# Mutations in an antibody Fv modelled against a PaaI family thioesterase

The target was a PaaI family thioesterase from Salibacter (residues cited without a prefix): MKQDHLKKLENLYYAAPINEALNPTISISEKRTTIEQFIGQSQCHAGNFAHGSVIFKLLDDAAYFAAATSQTEFFLVTASYDIKFKNPAPVGRYKAIGELIDSSGRMLTAESKVIDENEQVIAKGKGLFIPTKQPLSDLAGYSS

The starting Fv had heavy (H:) and light (L:) chains, each numbered sequentially: VH: EVQLVESGGGLVKPGGSLKLSCTASGFTFSKYAMSWVRQTPEKRLEWVAFIGKDGDNIYYPDTVKGRFTISRDNAENTLYLQMSSLKSEDTAIYYCARHHKFALDYWGLGTTLTVSS VL: DIQMTQSPSSLSASLGGRVTITCKASQDLPNFLAWYQHKPGKGPRLLIHYADNLEPGIPSRFSGSGSGRDYSFSISNLEPEDVATYYCLQSLLGRSFGAGTKLELK

Structure prediction before any mutation:
């Protein structure tokens, strides 16, 4: 049951249209998500570093899916996310790590960070996530 | 050429303390995260501490958390491991290692810690 | 905690032969796996990173493969210098090593 949920969440991530062109890899375990992605030149701003929105997507997805491990029934949405950008991100390979911090109330709190190949922190932050009324079972991508 | 040289190992009684050093040369030390890894008498490799390039982003496994402190001095190209409340299980060869390519690409020769009564 | 199960613990093979060592992870690694050679009196030597990328200067008779949870390391045309202990390392979350495989020649 629990492991089936985690695999279905990975499939849901891959089914999202926004991820199709990015070729990311996700690995989900209880309360934790890791995403790997190569950031190419087409994702850079005029200063030749990854656009802040690209870094935020990695942070949000990692925190979101870490929180989603604790929610087996309903689709979550991001209510807010507080970002701290630490270092610029040139073209290259990145790892995002998300961790569920608190699921005791209506809102779920998760943290995430993006790191480069040398383990340097690019950005980090904390997100708040809320369950919607939409059942996960209604989502075609939430399947084995 | 990349060189990592550990020092400070020795014989210590249980409950004692010891500080290890690792001097780096042949690369820009301040651009790389570093780790300490130990090899037990049973030939098992255990990752015991991680530190980011700026001295932040520090991680320890539960087996040493609260007893070991990793630190670095980028001006002196030196990595440290302060160990306290030592146990017989801490007996090992201690290596410093550099992070690159999501792996540990260069290691020192190691320094030996023996914890024995 | 990501646990790595490495097998076999030891093996003996003939010069010119071929050996395969495996590591199984407790969760998918998306290729965050490396292979190391360790000889007495020396530090471990990185052979392969990211599951199958051979390090510069490492002979092509060394290879890595696998995905997900299951990874393999092979040495073909065994030479006397290959006598060592070999380890896998996962680098997805924290760092965990396999228990090691001691390779000896007959």
């Amino acid at each position: 049951m629990k492991q089936d949920h985690l695999k279905k969440l990975e499939n849901l991530y891959y089914a999202a249209p926004i991820n199709e062109a990015l070729n990311p890899t996700i690995s989900i375990s209880e309360k934790r998500t890791t995403i790997e992605q190569f950031i190419g030149q087409s994702q850079c701003h005029a200063g030749n570093f990854a656009h802040g929105s690209v870094i935020f997507k990695l942070l949000d997805d990692a925190a979101y899916f870490a929180a989603a491990t604790s929610q087996t029934e309903f689709f979550l949405v991001t209510a807010s996310y507080d970002i701290k950008f630490k270092n610029p991100a040139p073209v290259g390979r990145y790892k995002a790590i998300g961790e569920l911090i608190d699921s005791s109330g209506r809102m779920l709190t998760a943290e995430s960070k993006v790191i480069d190949e040398n383990e340097q922190v690019i950005a980090k932050g904390k997100g708040l996530f809320i369950p919607t009324k939409q059942p996960l079972s209604d989502l075609a991508g939430y399947s084995s | 050429e990349v060189q990592l040289v550990e020092s400070g190992g020795g014989l210590v009684k249980p409950g004692g303390s010891l500080k290890l050093s690792c001097t780096a040369s042949g690369f820009t030390f301040s651009k790389y995260a570093m780790s300490w890894v130990r090899q037990t008498p049973e030939k098992r490799l255990e990752w015991v501490a991680f530190i980011g390039k700026d001295g932040d982003n520090i991680y320890y496994p539960d087996t040493v958390k609260g007893r070991f402190t990793i630190s670095r001095d980028n001006a002196e190209n030196t990595l440290y491991l302060q160990m306290s409340s030592l146990k017989s299980e801490d007996t090992a060869i201690y290596y410093c290692a550099r992070h690159h390519k999501f792996a540990l690409d260069y290691w020192g020769l190691g320094t030996t810690l023996t914890v024995s009564s | 905690d990501i646990q790595m199960t490495q097998s076999p613990s030891s093996l003996s093979a003939s010069l010119g032969g071929r050996v395969t060592i495996t590591c199984k992870a407790s969760q998918d690694l998306p290729n965050f796996l490396a292979w190391y050679q360790h000889k007495p009196g020396k530090g471990p030597r990185l052979l392969i990173h990211y599951a199958d990328n051979l390090e510069p200067g490492i002979p092509s008779r060394f290879s890595g493969s696998g995905s997900g949870r299951d990874y393999s390391f092979s040495i073909s045309n065994l030479e006397p210098e290959d006598v060592a202990t070999y380890y896998c390392l996962q680098s997805l979350l924290g760092r965990s090593f396999g228990a090691g495989t001691k390779l000896e020649l007959k």

All structures were computer models, and every effect on binding was predicted from them rather than measured.

## H:F102→Q and L:S91→T

In CDR-H3, H:F102 lay against R93, K95, D116 and E117, with a main-chain hydrogen bond to the backbone of E117. In CDR-L3, the backbone of L:S91 bonded to K95. The glutamine and threonine variant ranked worse than the starting design, which remained the template, the best design so far and the basis for the next mutations. The variant could not be placed reliably on the target, and neither mutation could be singled out as the cause.

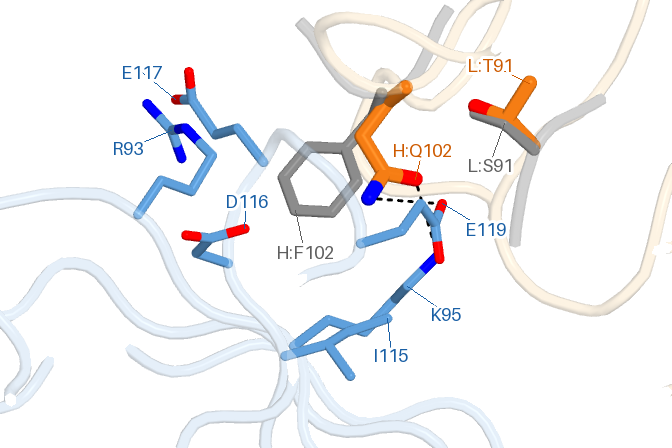
H:F102→Q and L:S91→T near R93, K95, D116 and E117, with old side chains in gray, new ones in orange and target residues in blue. Dashes in these pictures mark polar contacts in a single prediction; a bond that most other predictions lack is treated as absent in the text.

## H:F102→K

The same phenylalanine was next changed to lysine alone. This mutation was predicted to impair binding and was dropped. The binding geometry was too uncertain to assign contacts, although a positive charge may have been unwelcome beside R93 and K95.

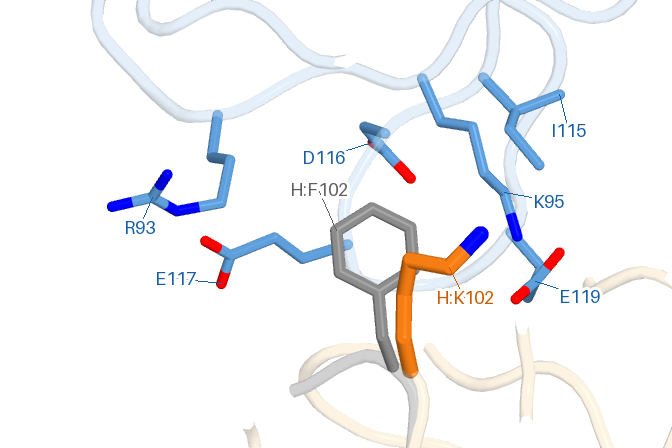
H:F102→K superimposed on the template's pose, among R93, K95, D116 and E117.

## L:G94→E

L:G94 in CDR-L3 had no consistent contact with the target. With glutamate there, the modelled interaction became much stronger, and this variant became the template. L:E94 formed a salt bridge with R32, while H:F102 gained packing against Y94. Pairing an acid with this arginine, from a position that had lacked a side chain, was the likely source of the gain.

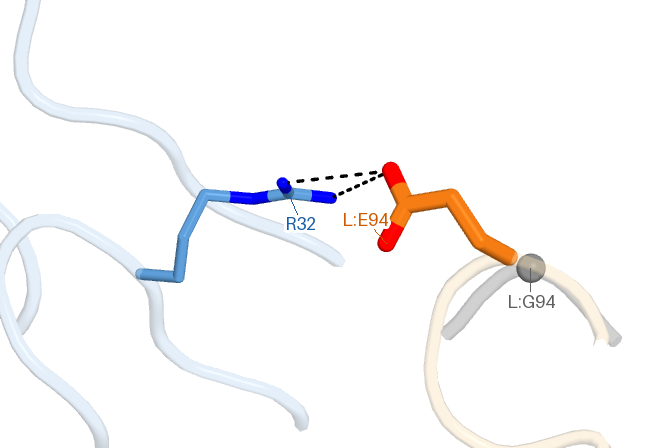
L:G94→E beside target R32.

## H:A33→N

H:A33 in CDR-H1 only grazed N118, E119 and Q120. The asparagine variant ranked far worse and was discarded. No dependable model of the complex emerged, so the cause was unclear; the space next to this target loop may have been too tight for a larger, polar side chain.

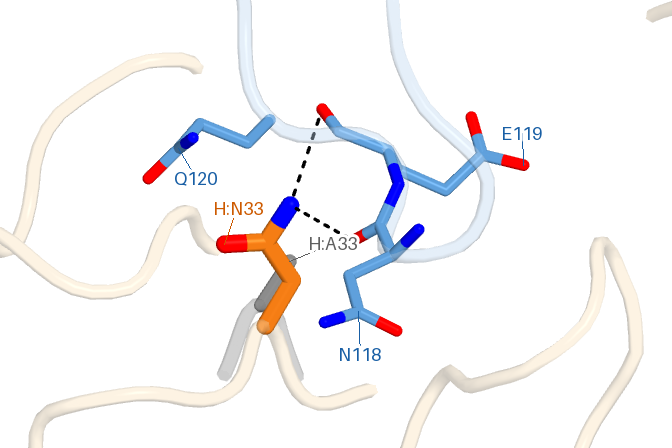
H:A33→N with target residues N118, E119 and Q120.

## H:F50→Y and H:F102→W

H:F50 in CDR-H2 rested on E119, and H:F102 covered R93, Y94, K95, D116 and E117. Enlarging both aromatics weakened the modelled interaction, so the template was kept. H:Y50 added a hydrogen bond to the E119 backbone, but H:H99 lost its packing on that residue. H:W102 reached I115 while giving up R93 and Y94. The displaced packing may have outweighed the additions, though either mutation could have been responsible.

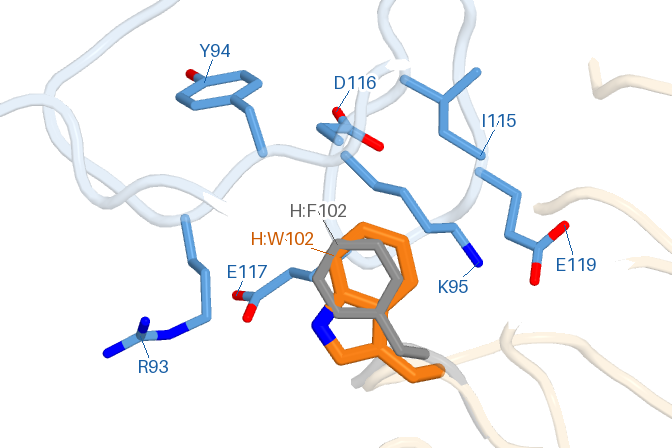
H:F102→W with R93, Y94, K95, I115, D116 and E117.

## H:H100→D

H:H100 in CDR-H3 was hydrogen-bonded to N118. Aspartate left predicted binding essentially unchanged and was not adopted. The bond to N118 disappeared, and the new carboxylate sat near the like-charged E117. These apparently unfavorable changes did not explain the neutral result, which suggested a tolerant position.

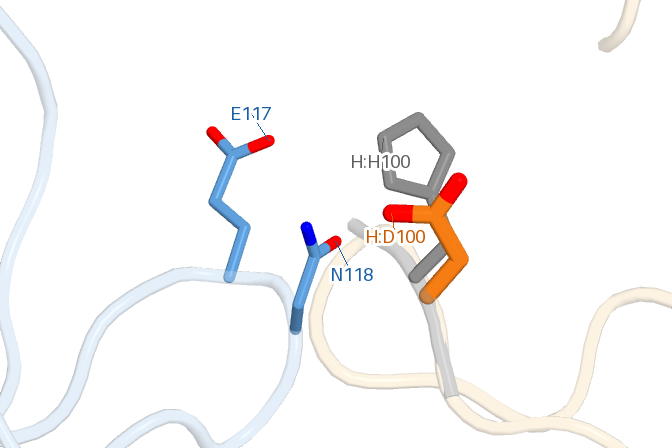
H:H100→D next to E117 and N118.

## H:N57→E

H:N57 in CDR-H2 made only marginal contact with V121. Its mutation to glutamate was expected to enhance affinity and joined L:E94 in the template. H:E57 packed against V121 and formed a salt bridge with K124, and neighboring H:D56 gained one with K86. A more acidic loop probably complemented these target lysines.

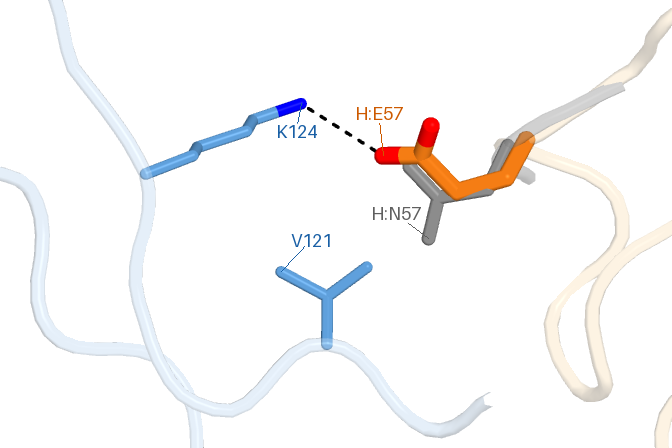
H:N57→E with V121 and K124.

## L:L92→F

L:L92 in CDR-L3 sat against T34 and bonded to K95 through its backbone. Phenylalanine was predicted to impair binding severely, and leucine was retained. The ring kept those contacts and reached S27, but L:D28 lost its backbone hydrogen bond to S27 and L:L93 came away from T34. The bulkier residue seemed to displace its neighbors, at a cost not recovered by separating L:D28 from the like-charged E10.

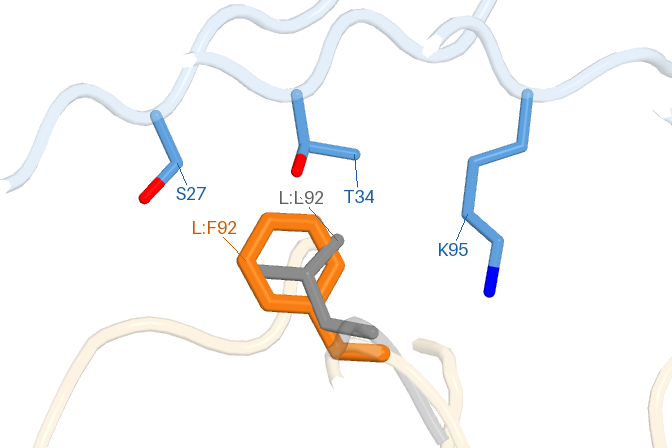
L:L92→F among S27, T34 and K95.

## H:Y59→N and L:Y50→L

H:Y59 in CDR-H2 was hydrogen-bonded to K113, while L:Y50 in CDR-L2 bonded to E36 and R93 and leaned on the latter. With asparagine and leucine in their places, the variant ranked about level with the template, which was kept. H:N59 and L:L50 merely brushed K113 and R93, respectively, and L:R95 was no longer close to target K95. Either the tyrosines' bonds contributed little, or reduced repulsion offset their loss.

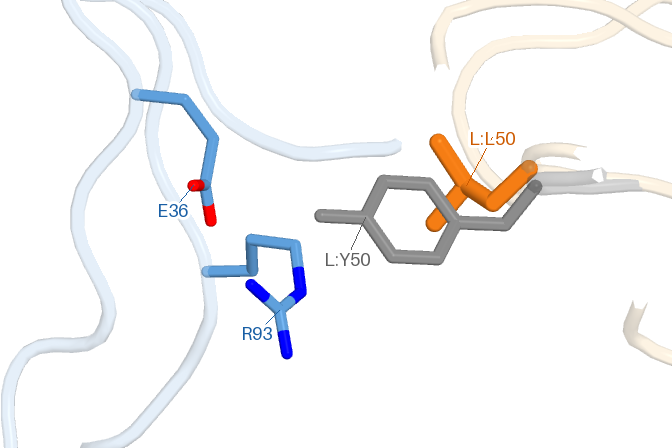
L:Y50→L near E36 and R93.

## L:Y50→F and L:L93→T

This variant removed the hydroxyl from L:Y50, the partner of E36 and R93, and put threonine in place of L:L93, which touched R32, T34 and I97 from CDR-L3. The modelled interaction held steady, and neither mutation was carried forward. L:F50 packed against E36 and R93 without hydrogen bonds. L:T93 lost T34 but stayed on R32 and I97 and bonded to the arginine. Small gains and losses may have balanced.

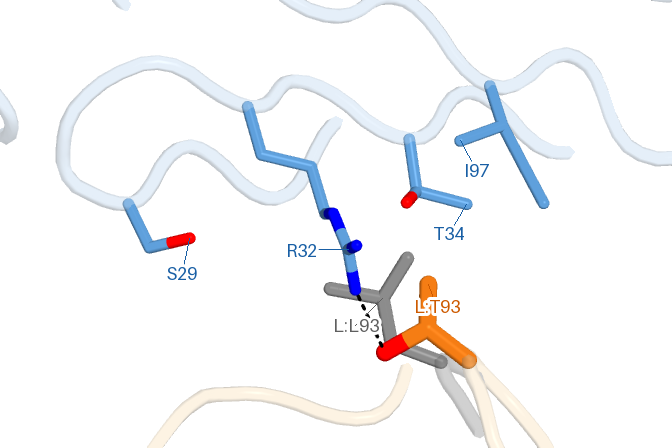
L:L93→T with S29, R32, T34 and I97.

## H:K101→N and H:F102→T

Both CDR-H3 residues bonded backbone to backbone with E117, and the H:F102 ring also spread over R93, Y94, K95 and D116. Substituting asparagine and threonine had no clear effect on expected affinity, so the template stood. The bonds to E117 survived, and H:N101 added a backbone hydrogen bond to N118, while H:T102 packed only on E117. The ring thus appeared dispensable in this pairing, perhaps because the main-chain bonds held and the new one compensated.

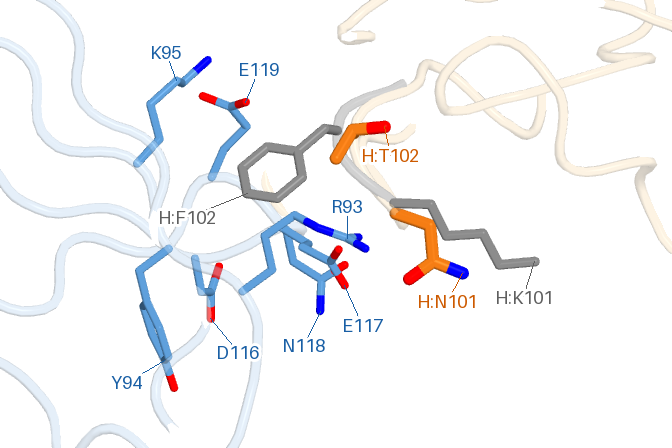
H:K101→N and H:F102→T with target residues R93 to K95 and D116 to E119.

## H:H99→T

H:H99 in CDR-H3 lay against E119. Threonine was expected to reduce affinity and was not kept. H:T99 touched both N118 and E119, H:F102 reached I115, L:L93 lost T34, and L:R95 moved away from target K95. This mixed pattern offered no clear explanation, although the imidazole may have suited the acidic loop better than a short, branched side chain.

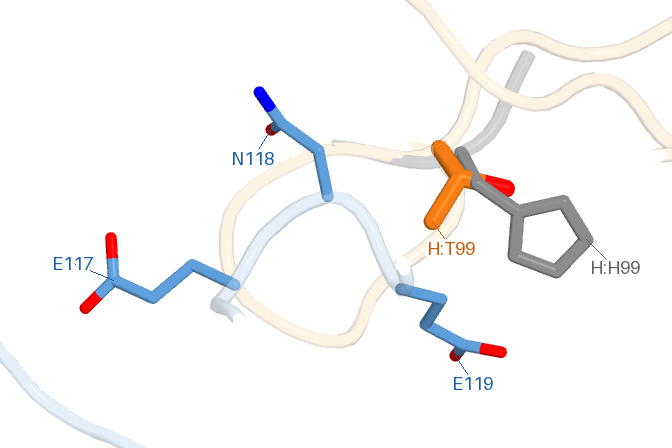
H:H99→T beside E117, N118 and E119.

## L:Y50→R

L:Y50, hydrogen-bonded to E36 and R93, was changed to arginine. The ranking hardly moved, and tyrosine stayed in the template. L:R50 still packed against R93 despite their like charges, but the hydrogen bonds were gone, as was the contact between L:L93 and T34. Together with the leucine and phenylalanine variants, this suggested that the position demanded no particular chemistry.

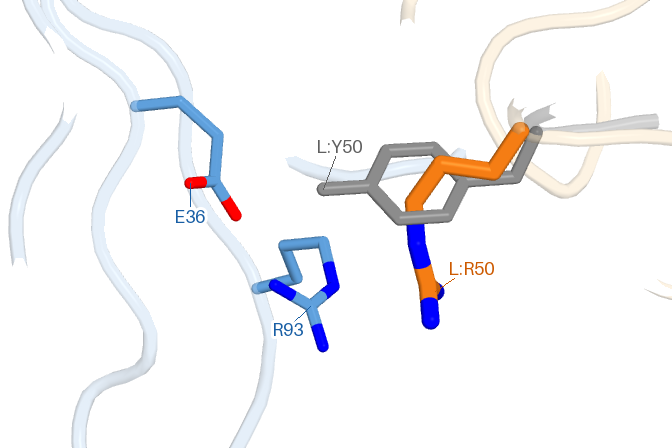
L:Y50→R with E36 and R93.

## L:P30→L and L:R95→K

L:P30 in CDR-L1 touched only T25 in the template. L:R95 in CDR-L3 formed a salt bridge with E119 but lay near target K95. Leucine and lysine together were predicted to improve binding greatly, and both entered the template.

L:L30 extended across the strand residues T25, I26, S27, T34 and E36, while L:K95 kept the salt bridge without the close approach to target K95. Nearby, L:L92 gained S27, L:D28 moved away from E10, and L:L93 lost T34. Broader packing and reduced repulsion could both have helped, and their shares were not separated.

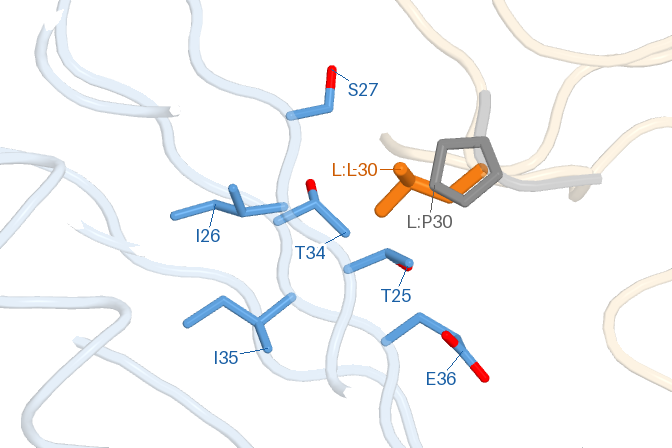
L:P30→L with target residues T25 to S27 and T34 to E36.

## L:F32→W and L:L93→F

L:F32 in CDR-L1 rested on E36 and K95, and L:L93 on I97. Tryptophan and phenylalanine at these sites made the modelled interaction much weaker and were rejected. L:W32 added a hydrogen bond to E36 and packing on R93, and L:F93 reached R32. However, H:F102 shifted from R93 and Y94 to I115, and L:L30 lost E36. One or both larger rings probably crowded side chains that already fitted well.

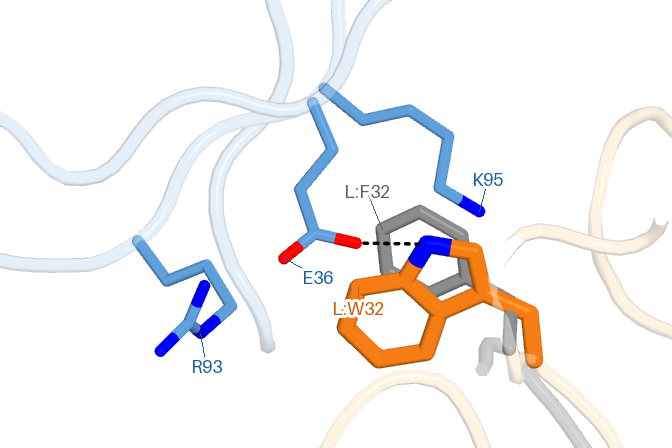
L:F32→W among E36, R93 and K95.

## L:L30→V

L:L30, spanning T25, I26, S27, T34 and E36, was shortened to valine. The variant ranked worse, so leucine remained. Valine retained only T25 and E36, suggesting that hydrophobic character needed sufficient reach to cover these strands.

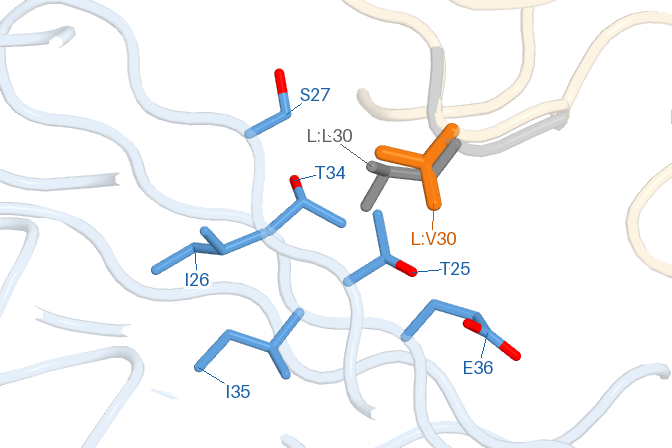
L:L30→V near T25, I26, S27, T34 and E36.

## H:H99→I and L:K95→Y

Both residues engaged E119, H:H99 by packing and L:K95 through a salt bridge. Isoleucine and tyrosine together were predicted to impair binding, leaving the template unchanged. H:I99 lay against N118 and E119, and L:Y95 offered E119 a neutral hydrogen bond. Losing the charge pair was a plausible cost, but so was losing the histidine, whose replacement by threonine alone had also ranked worse.

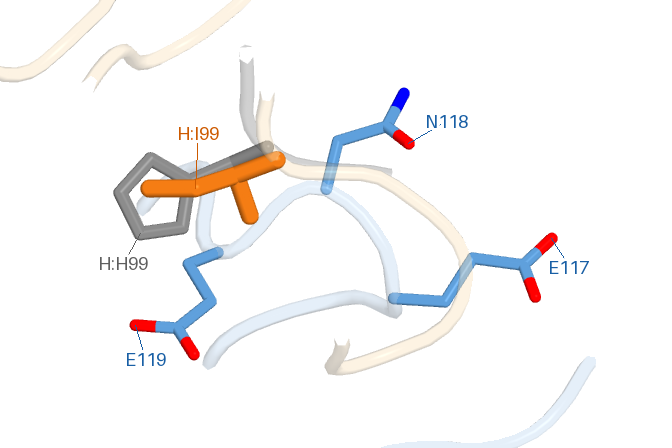
H:H99→I with E117, N118 and E119.

## The design with H:N57→E, L:P30→L, L:G94→E and L:R95→K

The best design overall carried these four mutations, ranked far better than the starting Fv and had a confidently modelled interface.

Its sequence was: VH: EVQLVESGGGLVKPGGSLKLSCTASGFTFSKYAMSWVRQTPEKRLEWVAFIGKDGDEIYYPDTVKGRFTISRDNAENTLYLQMSSLKSEDTAIYYCARHHKFALDYWGLGTTLTVSS VL: DIQMTQSPSSLSASLGGRVTITCKASQDLLNFLAWYQHKPGKGPRLLIHYADNLEPGIPSRFSGSGSGRDYSFSISNLEPEDVATYYCLQSLLEKSFGAGTKLELK

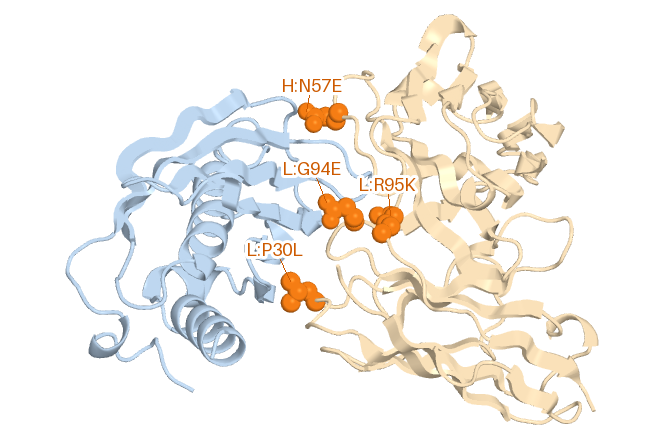
The whole final complex, with the target in pale blue, the binder in pale orange and the side chains that differ from the start as orange spheres.

The predictions favored a binder that matched the target's exposed charges: glutamate at L:94 for R32, acids at H:56 and H:57 for the K86 and K124 patch, and a basic residue at L:95 for E119. They also favored an aliphatic side chain with leucine's reach at L:30, over the strands bearing T25 and T34. Along the D116 to Q120 loop, the preferred arrangement kept a small residue at H:33, histidine at H:99, and backbone bonds from H:101 and H:102 to E117. No replacement bettered phenylalanine at H:102, though threonine was tolerated alongside H:N101. L:50 appeared permissive, as did H:59 and H:100 on thinner evidence.

The models disfavored lysine at H:102 and extra bulk at closely fitted sites, most clearly asparagine at H:33 and phenylalanine at L:92. The paired enlargements at H:50 and H:102, and at L:32 and L:93, pointed the same way: larger rings made new contacts, but their neighbors lost others and predicted binding fell.